# Fitting an antibody Fv to the sulfur carrier protein ThiS

The antibody covered a patch of ThiS made of short strands and neighboring loops, with small aliphatic side chains in the middle and polar ones around the rim. No assay was performed: the structures and all effects on binding are a model's predictions.

Target sequence: MESQPEHTVWVNGTATSSGPGMSVAELVREMSDRQTGIAVAVNQSVLTRDEWAATILTAGDRVEIVGAVQGG

Starting design: VH: QVQLVQSGAEVKKPGSSVKVSCKSSGGTLSKYIVSWVRQAPGQGLDWMGGILDLFDIEAYAQKFQGRVTISADIFSNTAYMELNSLTSEDTAVYFCARHNIVPSLQENIVWGQGTTVTVSS VL: QSALTQPPAVSGTPGQRVTISCSGSDSKFASLYVNWYQQFPGTAPKLLIYSNDKRPSVVPDRFSGSKSGTSASLAISGLQSEDEAEYYCAATDYNPFIEVFGGGTQLTVL

In silico complex, binder last:
């Protein structure tokens, strides 16, 4: 049972590697120390915070992240 | 179809505050950014700030930081912009606009009709 | 946050092609999303171009946008008298959420 190879996803238009089984929650943690003041859409669908942990990124996914000023 | 309807024109004295409302019909505000943009007579468009309340996002242009408060009420589907400590330089038309957070869906932007605020002694 | 630079005025004659430039002050502009708006006196802005070069379905195809480096451009082909208006570029960053407008360009149709 080998893990799948890494996938390329697009985060705000920038190519980004994601590991196999990476969730949106994990992606957000890599980009920020907090989970408030952040909104996420995947493939044009806006996610609620409850959906982040259950939403698994796959190759070619387009992720849009909207944030407030860091530290707010 | 979504419409944004703003509160009516206001005449204010220097030192007072104004609160402009922006009510959405035909669609929710809660998953969209609502921006506030003003335009002084003969001047260009000036972004004041925006809110995406569902996700605790508030953003303010540096020029207005500390004087402006942008808020939303999901029950009435209405956004608000309050500007304090008014001067004559705040005389302008104030617009709200509803943005998608996805750049490729910005075709669906909706603007309010504008609210004229006149500040005079 | 400095405004985007636009020429204050341009003019053309019916049928001509005109362009309106929009320049950012630094390299960050290349990573931003540019919209173009048309505004008639006493009205709200109308979206002409979004995401640098995309056109809403209700906007005639004689309006087009492009972006390269620190500059963006709106082109209007087949100029018509009803195109006389003010035109604004705007650049949007989403993380953090910030928007900035150009100073506007008055288009006169002679």
């Amino acid at each position: 049972m080998e893990s799948q190879p890494e996938h390329t996803v697009w985060v705000n238009g920038t190519a980004t590697s994601s590991g196999p089984g990476m969730s949106v929650a994990e992606l957000v943690r890599e980009m920020s120390d907090r989970q408030t003041g952040i909104a996420v859409a995947v493939n044009q669908s806006v996610l609620t915070r409850d959906e982040w942990a259950a939403t698994i990124l796959t190759a070619g996914d387009r992720v849009e992240i909207v944030g407030a000023v860091q530290g707010g | 179809q979504v419409q944004l309807v703003q509160s009516g024109a206001e005449v204010k004295k220097p030192g007072s505050s104004v609160k402009v409302s922006c009510k959405s019909s035909g669609g929710t505000l809660s998953k969209y950014i609502v921006s506030w943009v003003r335009q002084a007579p003969g001047q260009g468009l000036d972004w004041m700030g925006g809110i995406l309340d569902l996700f605790d996002i508030e953003a303010y242009a540096q020029k207005f930081q500390g004087r402006v408060t942008i808020s939303a009420d999901i029950f009435s589907n209405t956004a608000y912009m309050e500007l304090n400590s008014l001067t004559s330089e705040d005389t302008a038309v104030y617009f709200c606009a509803r943005h998608n957070i996805v750049p490729s869906l910005q075709e669906n932007i909706v603007w309010g009709q504008g609210t004229t605020v006149t500040v005079s002694s | 946050q400095s405004a985007l630079t636009q020429p204050p005025a341009v003019s053309g004659t019916p049928g001509q092609r005109v362009t309106i430039s929009c320049s950012g002050s630094d390299s960050k502009f290349a990573s931003l999303y540019v919209n173009w708006y048309q505004q008639f006196p006493g009205t709200a802005p109308k979206l002409l171009i979004y995401s640098n070069d995309k056109r809403p379905s209700v906007v005639p195809d004689r309006f087009s946008g492009s972006k390269s480096g620190t500059s963006a451009s709106l082109a209007i082909s087949g100029l018509q008298s009803e195109d006389e208006a003010e035109y604004y570029c705007a650049a949007t960053d989403y993380n953090p959420f910030i928007e900035v407008f150009g100073g506007g360009t008055q288009l006169t149709v002679l």

Residues are numbered sequentially along each chain, not by an antibody convention. Antibody residues are marked heavy-chain or light-chain, and all others belong to ThiS. Each candidate was made from, and compared with, the current lead, initially the starting design.

1. The first candidate combined heavy-chain K31R, F55L and I101P. Heavy-chain K31 had grazed V46, F55 had lain against A39, V46 and L47 with backbone hydrogen bonds to G37 and R49, and I101 had touched A41, V46 and V66. The model judged it much less likely to bind and found no reliable pose. Proline may have distorted CDR-H3 while leucine covered less surface, but the effects were inseparable.

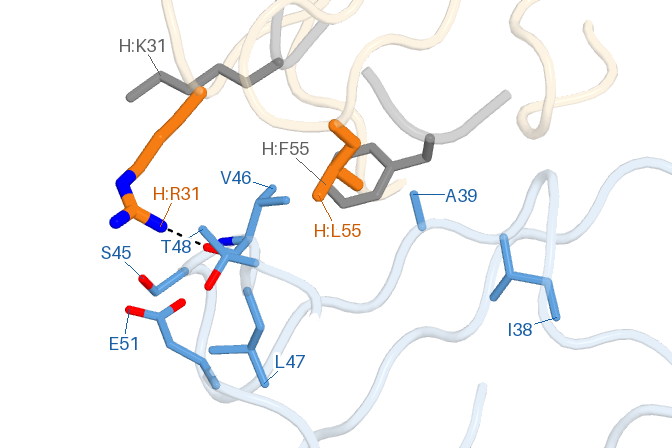
Heavy-chain F55L and K31R near target A39, V46, L47 and T48, with old side chains gray, new ones orange and target residues blue. In every panel, a dashed line is a polar contact in that particular model; some don't hold up in repeat predictions, and the text doesn't count them.

2. Heavy-chain I101Y, S104D and L105A changed the isoleucine over A41, V46 and V66, a serine hydrogen-bonded to Q44, and a leucine resting on Q44. Predicted chances of binding fell sharply, and the complex had no dependable arrangement. Tyrosine may have been too bulky for the isoleucine's place, although disturbing both contacts with Q44 could also have mattered.

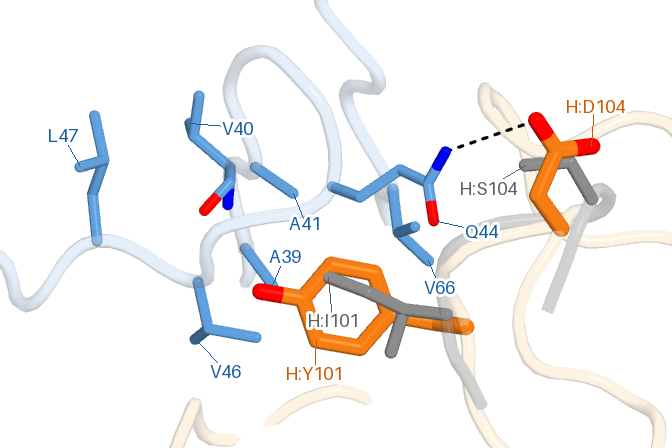
Heavy-chain I101Y and S104D near target A41, Q44, V46 and V66.

3. Heavy-chain I101K replaced the same isoleucine, and heavy-chain P103N replaced a proline lying against E64. This candidate too was far less likely to bind, by the model, which could not place it with confidence. Burying a charge among valines is costly, and losing proline may have loosened the loop.

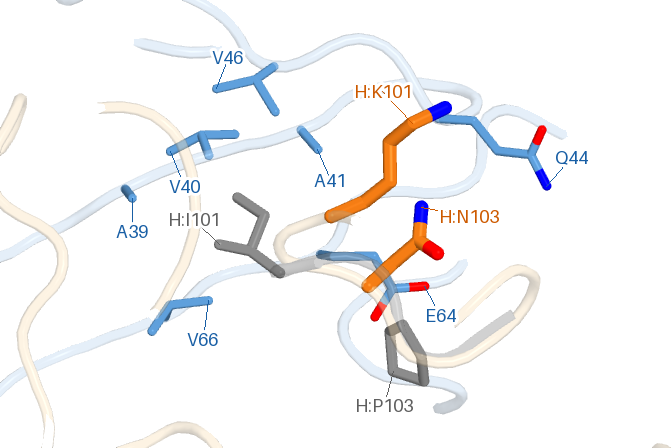
Heavy-chain I101K and P103N, overlaid on the earlier pose, near target A41, V46, E64 and V66.

4. Heavy-chain S104L removed the serine bonded to Q44, while light-chain N95M and P96L changed residues touching I65 and V69, respectively. The model rated the candidate more likely to bind, and it became the current lead. Light-chain M95 packed against N12, I65 and V69 and formed backbone hydrogen bonds with G67, A68 and V69. Light-chain L96 stayed on V69, and heavy-chain L104 made no lasting contact. Closer pairing of CDR-L3 with the target's tail plausibly outweighed the losses, which included heavy-chain V102's contact with E64 and light-chain F97's backbone bond to G67.

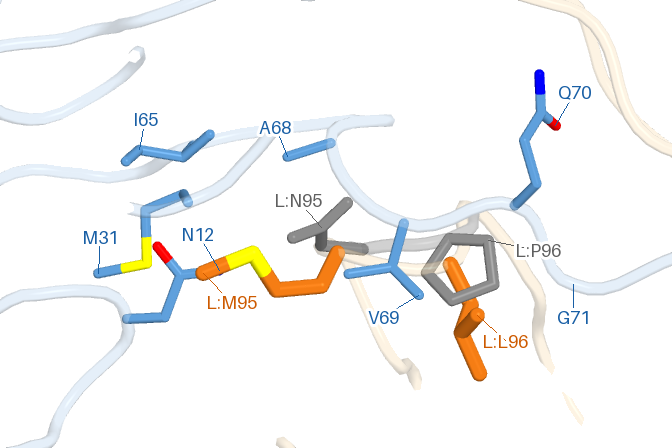
Light-chain N95M and P96L near target N12, I65, A68 and V69.

5. Heavy-chain D56E lengthened an aspartate that, in the current lead, only brushed G37, and light-chain M95N reversed the edit beside N12, I65 and V69. Binding became less likely in the model. The glutamate merely skimmed T36, G37 and R49. The asparagine hydrogen-bonded to N12 but lost the packing on I65 and the backbone bond to G67, suggesting that a long nonpolar side chain suited this site better.

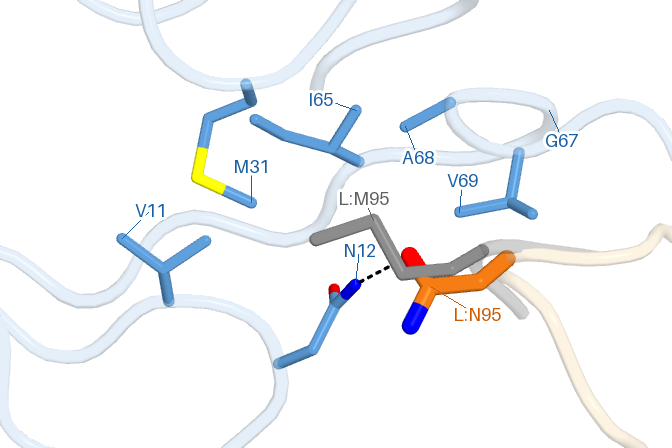
Light-chain M95N near target N12, I65, G67 and V69.

6. Heavy-chain P103I and light-chain L96F enlarged residues that had rested on E64 and V69, respectively. The result was much less likely to bind, according to the model. Isoleucine additionally reached N12 and phenylalanine reached A68, but light-chain Y94 lost V66 and its backbone bond to G67, and light-chain M95 left I65. The added bulk apparently displaced CDR-L3 from more valuable contacts.

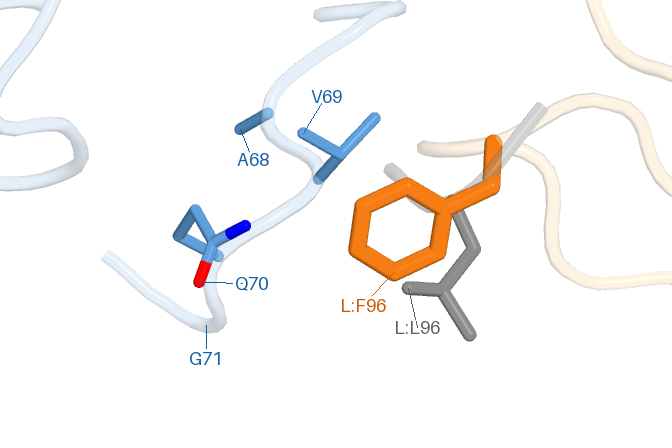
Light-chain L96F near target A68, V69 and Q70.

7. Light-chain Y94R and F97G exchanged two aromatic residues packed against V66, the tyrosine also sharing a backbone hydrogen bond with G67. The model put the likelihood of binding far lower and gave no trustworthy pose. A charged side chain and a glycine were probably poor substitutes for two rings covering a valine.

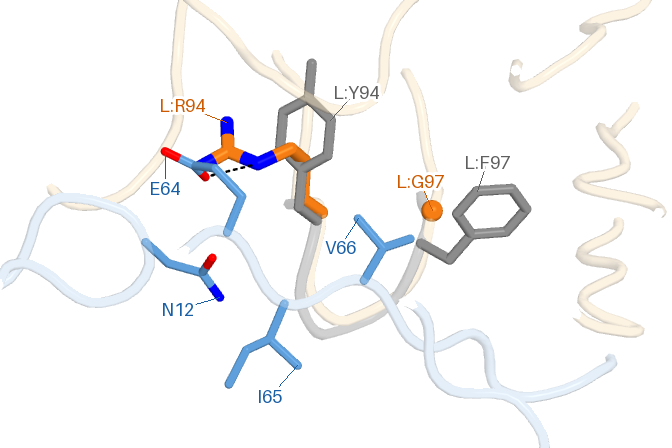
Light-chain Y94R and F97G near target E64, I65 and V66.

8. Heavy-chain D56L and light-chain S31A altered residues in glancing contact with G37 and N12, respectively. By the model, this candidate was about as likely to bind as the current lead, which was retained. Leucine still only brushed G37, and alanine grazed N12 and T14. Both positions seemed too peripheral for these edits to matter.

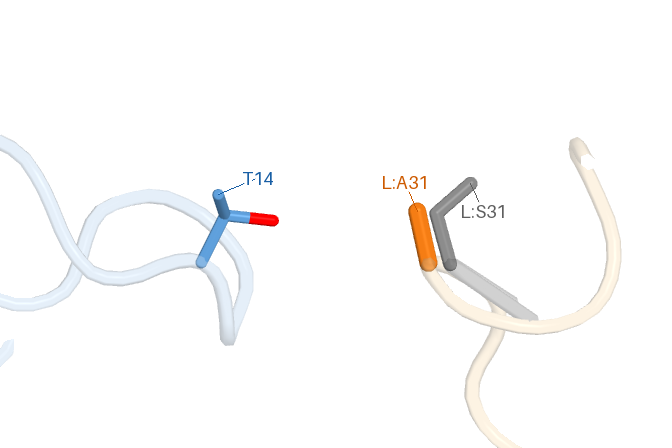
Light-chain S31A near target T14.

9. Heavy-chain D53E and V102L each added a carbon, the first to a residue with no persistent target contact and the second to a valine against Q44. The modelled prospect of binding dropped steeply. Glutamate remained out of contact and leucine kept Q44, but heavy-chain L105 lost its hold on that glutamine. These small shifts did not explain so large a decline.

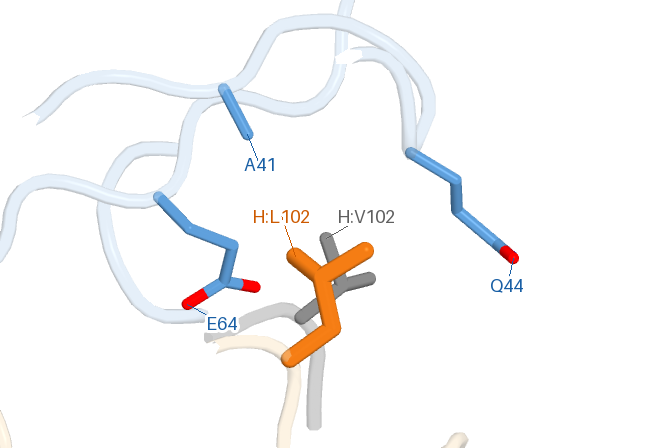
Heavy-chain V102L near target A41, Q44 and E64.

10. Heavy-chain F55A removed the ring lying on A39 and V46, heavy-chain V102I enlarged the valine on Q44, and light-chain S31A trimmed the serine near N12. The candidate was predicted to be less likely to bind. Heavy-chain A55 touched I38 and A39 but no longer V46, heavy-chain I102 added A41, and light-chain A31 lost contact. Uncovering V46 was a plausible cost, particularly as light-chain S31A had been tolerated before.

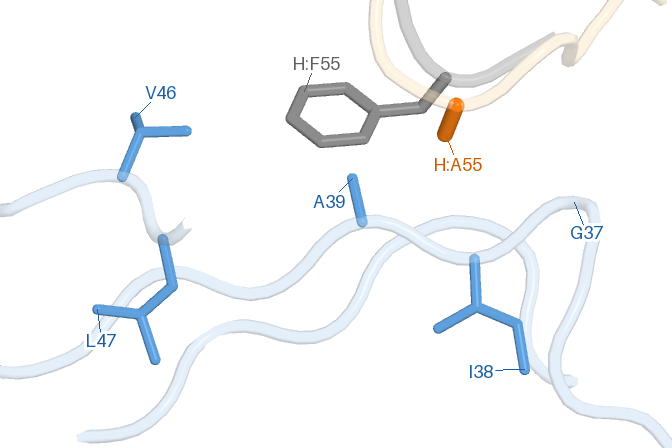
Heavy-chain F55A near target I38, A39 and V46.

11. Heavy-chain V102N and P103K put polar residues in place of the pair resting on Q44 and E64. Binding was far less likely, by the model, and no convincing pose emerged. Although lysine could in principle have paired with E64, the compact valine and rigid proline may have been needed to shape CDR-H3.

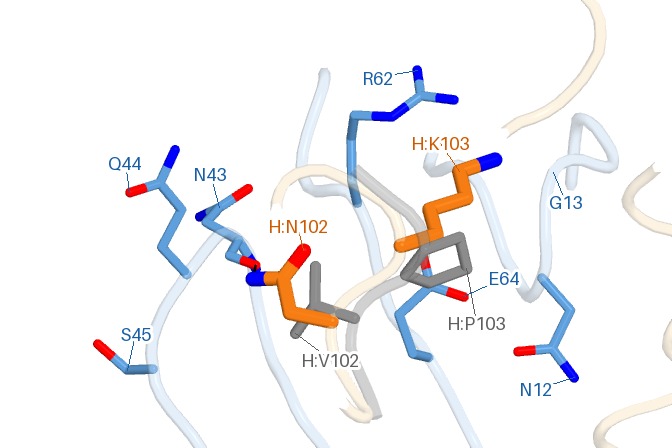
Heavy-chain V102N and P103K near target Q44 and E64.

12. Heavy-chain F55W enlarged the ring on A39 and V46, and light-chain Y94H changed the ring on V66, at the residue whose backbone bonded to G67. This pairing came out more likely to bind in the model and became the current lead. Tryptophan extended its packing to I38. Histidine preserved the tyrosine's contacts and also packed against and hydrogen-bonded to E64. Its small polar ring seemed well matched to a site where a valine adjoined a carboxylate.

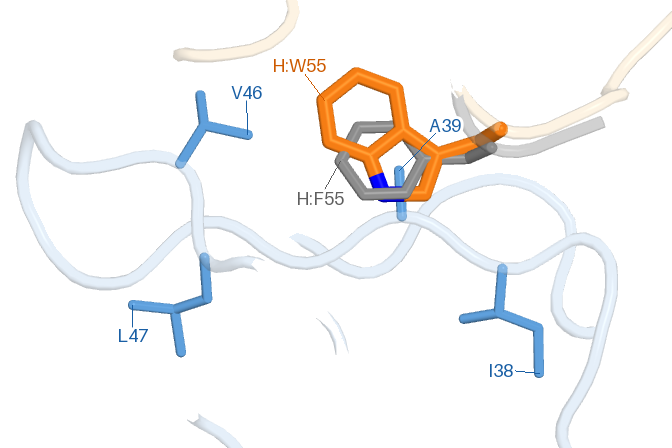
Heavy-chain F55W near target I38, A39 and V46.

13. Light-chain S31Y enlarged a residue grazing N12 and T14. Light-chain Y33A removed a tyrosine that had packed against N12, G13 and E64 and hydrogen-bonded to both E64 and the G13 backbone. The model found binding much less likely and could not settle on a pose. Alanine could supply neither the ring nor the hydroxyl, though crowding by the new tyrosine may have contributed.

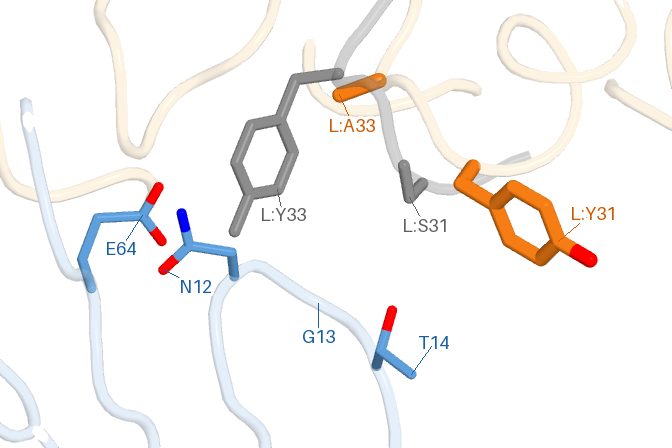
Light-chain Y33A and S31Y, overlaid on the earlier pose, near target N12, G13, T14 and E64.

14. Heavy-chain W55F restored phenylalanine where tryptophan had covered I38, A39 and V46, and heavy-chain I109V shortened a residue without steady target contact. The predicted likelihood of binding was essentially unchanged, and the current lead stood. Phenylalanine kept A39 and V46 but not I38, and heavy-chain I57 lost a contact with G67. Either ring apparently sufficed, hinting that the histidine had contributed more to candidate 12's gain.

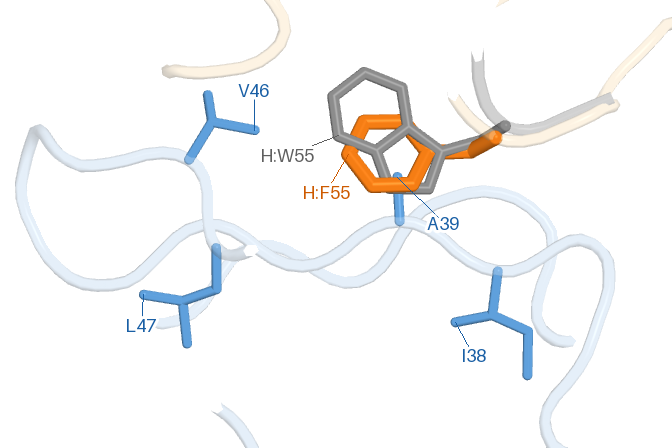
Heavy-chain W55F near target I38, A39 and V46.

15. Heavy-chain L54Y and N100S changed two residues that had no regular contact with ThiS. The model considered the candidate more likely to bind, making it the current lead. Tyrosine reached T48, while serine stayed out of contact. Heavy-chain L52 gained packing on V66, and heavy-chain I57 lost G67. The ring may have usefully widened the interface, but an indirect effect of serine on CDR-H3 remained possible.

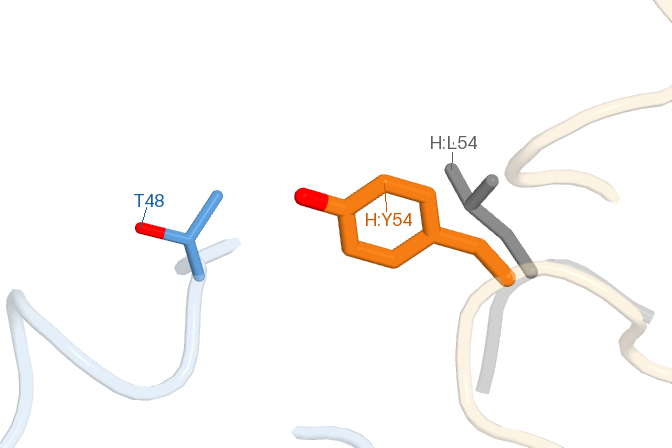
Heavy-chain L54Y near target T48.

16. Heavy-chain K31Y, L52K and I57W replaced a lysine brushing T48, the leucine on V66, and an isoleucine fitted against G37, I38, A39 and V66. The candidate was far less likely to bind, by the model, and its placement was uncertain. A charge beside V66 and an oversized ring against the strand were both plausible causes.

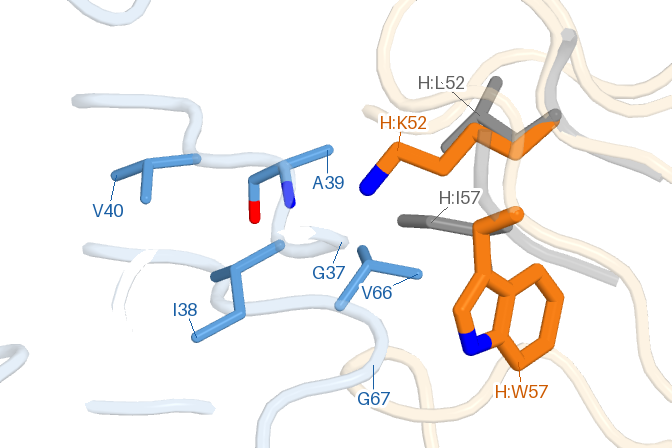
Heavy-chain I57W and L52K, overlaid on the earlier pose, near target G37, I38, A39 and V66.

Candidate 15 was the best design overall, with a confidently modelled interface and a much higher predicted likelihood of binding than the start. It carried heavy-chain L54Y, F55W, N100S and S104L, and light-chain Y94H, N95M and P96L.

Final design: VH: QVQLVQSGAEVKKPGSSVKVSCKSSGGTLSKYIVSWVRQAPGQGLDWMGGILDYWDIEAYAQKFQGRVTISADIFSNTAYMELNSLTSEDTAVYFCARHSIVPLLQENIVWGQGTTVTVSS VL: QSALTQPPAVSGTPGQRVTISCSGSDSKFASLYVNWYQQFPGTAPKLLIYSNDKRPSVVPDRFSGSKSGTSASLAISGLQSEDEAEYYCAATDHMLFIEVFGGGTQLTVL

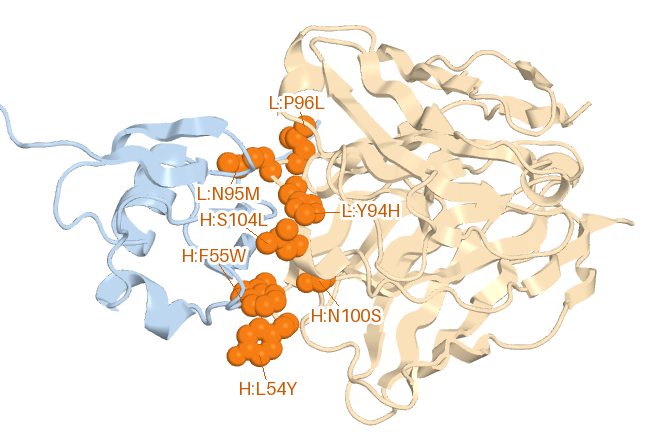
The final complex, with ThiS pale blue, the antibody pale orange and side chains that differ from the start as orange spheres.

The predictions favored nonpolar cover over A39, A41, V46 and V66, supplied by aliphatic heavy-chain L52, I57 and I101, phenylalanine or tryptophan at heavy-chain 55, and light-chain F97. Along the target's tail, they favored backbone pairing with G67 to V69, with methionine at light-chain 95 packing on I65 and leucine beside it on V69. At the rim, they favored hydrogen-bonding rings, light-chain Y33 and H94, against E64, compact heavy-chain V102 and P103 against Q44 and E64, and possibly heavy-chain Y54 on T48. Because edits came in groups, these individual preferences remained inferences. The changes to avoid, by the model, were placing charge on the nonpolar center, stripping away contacting rings, and forcing bulk into closely fitted loops.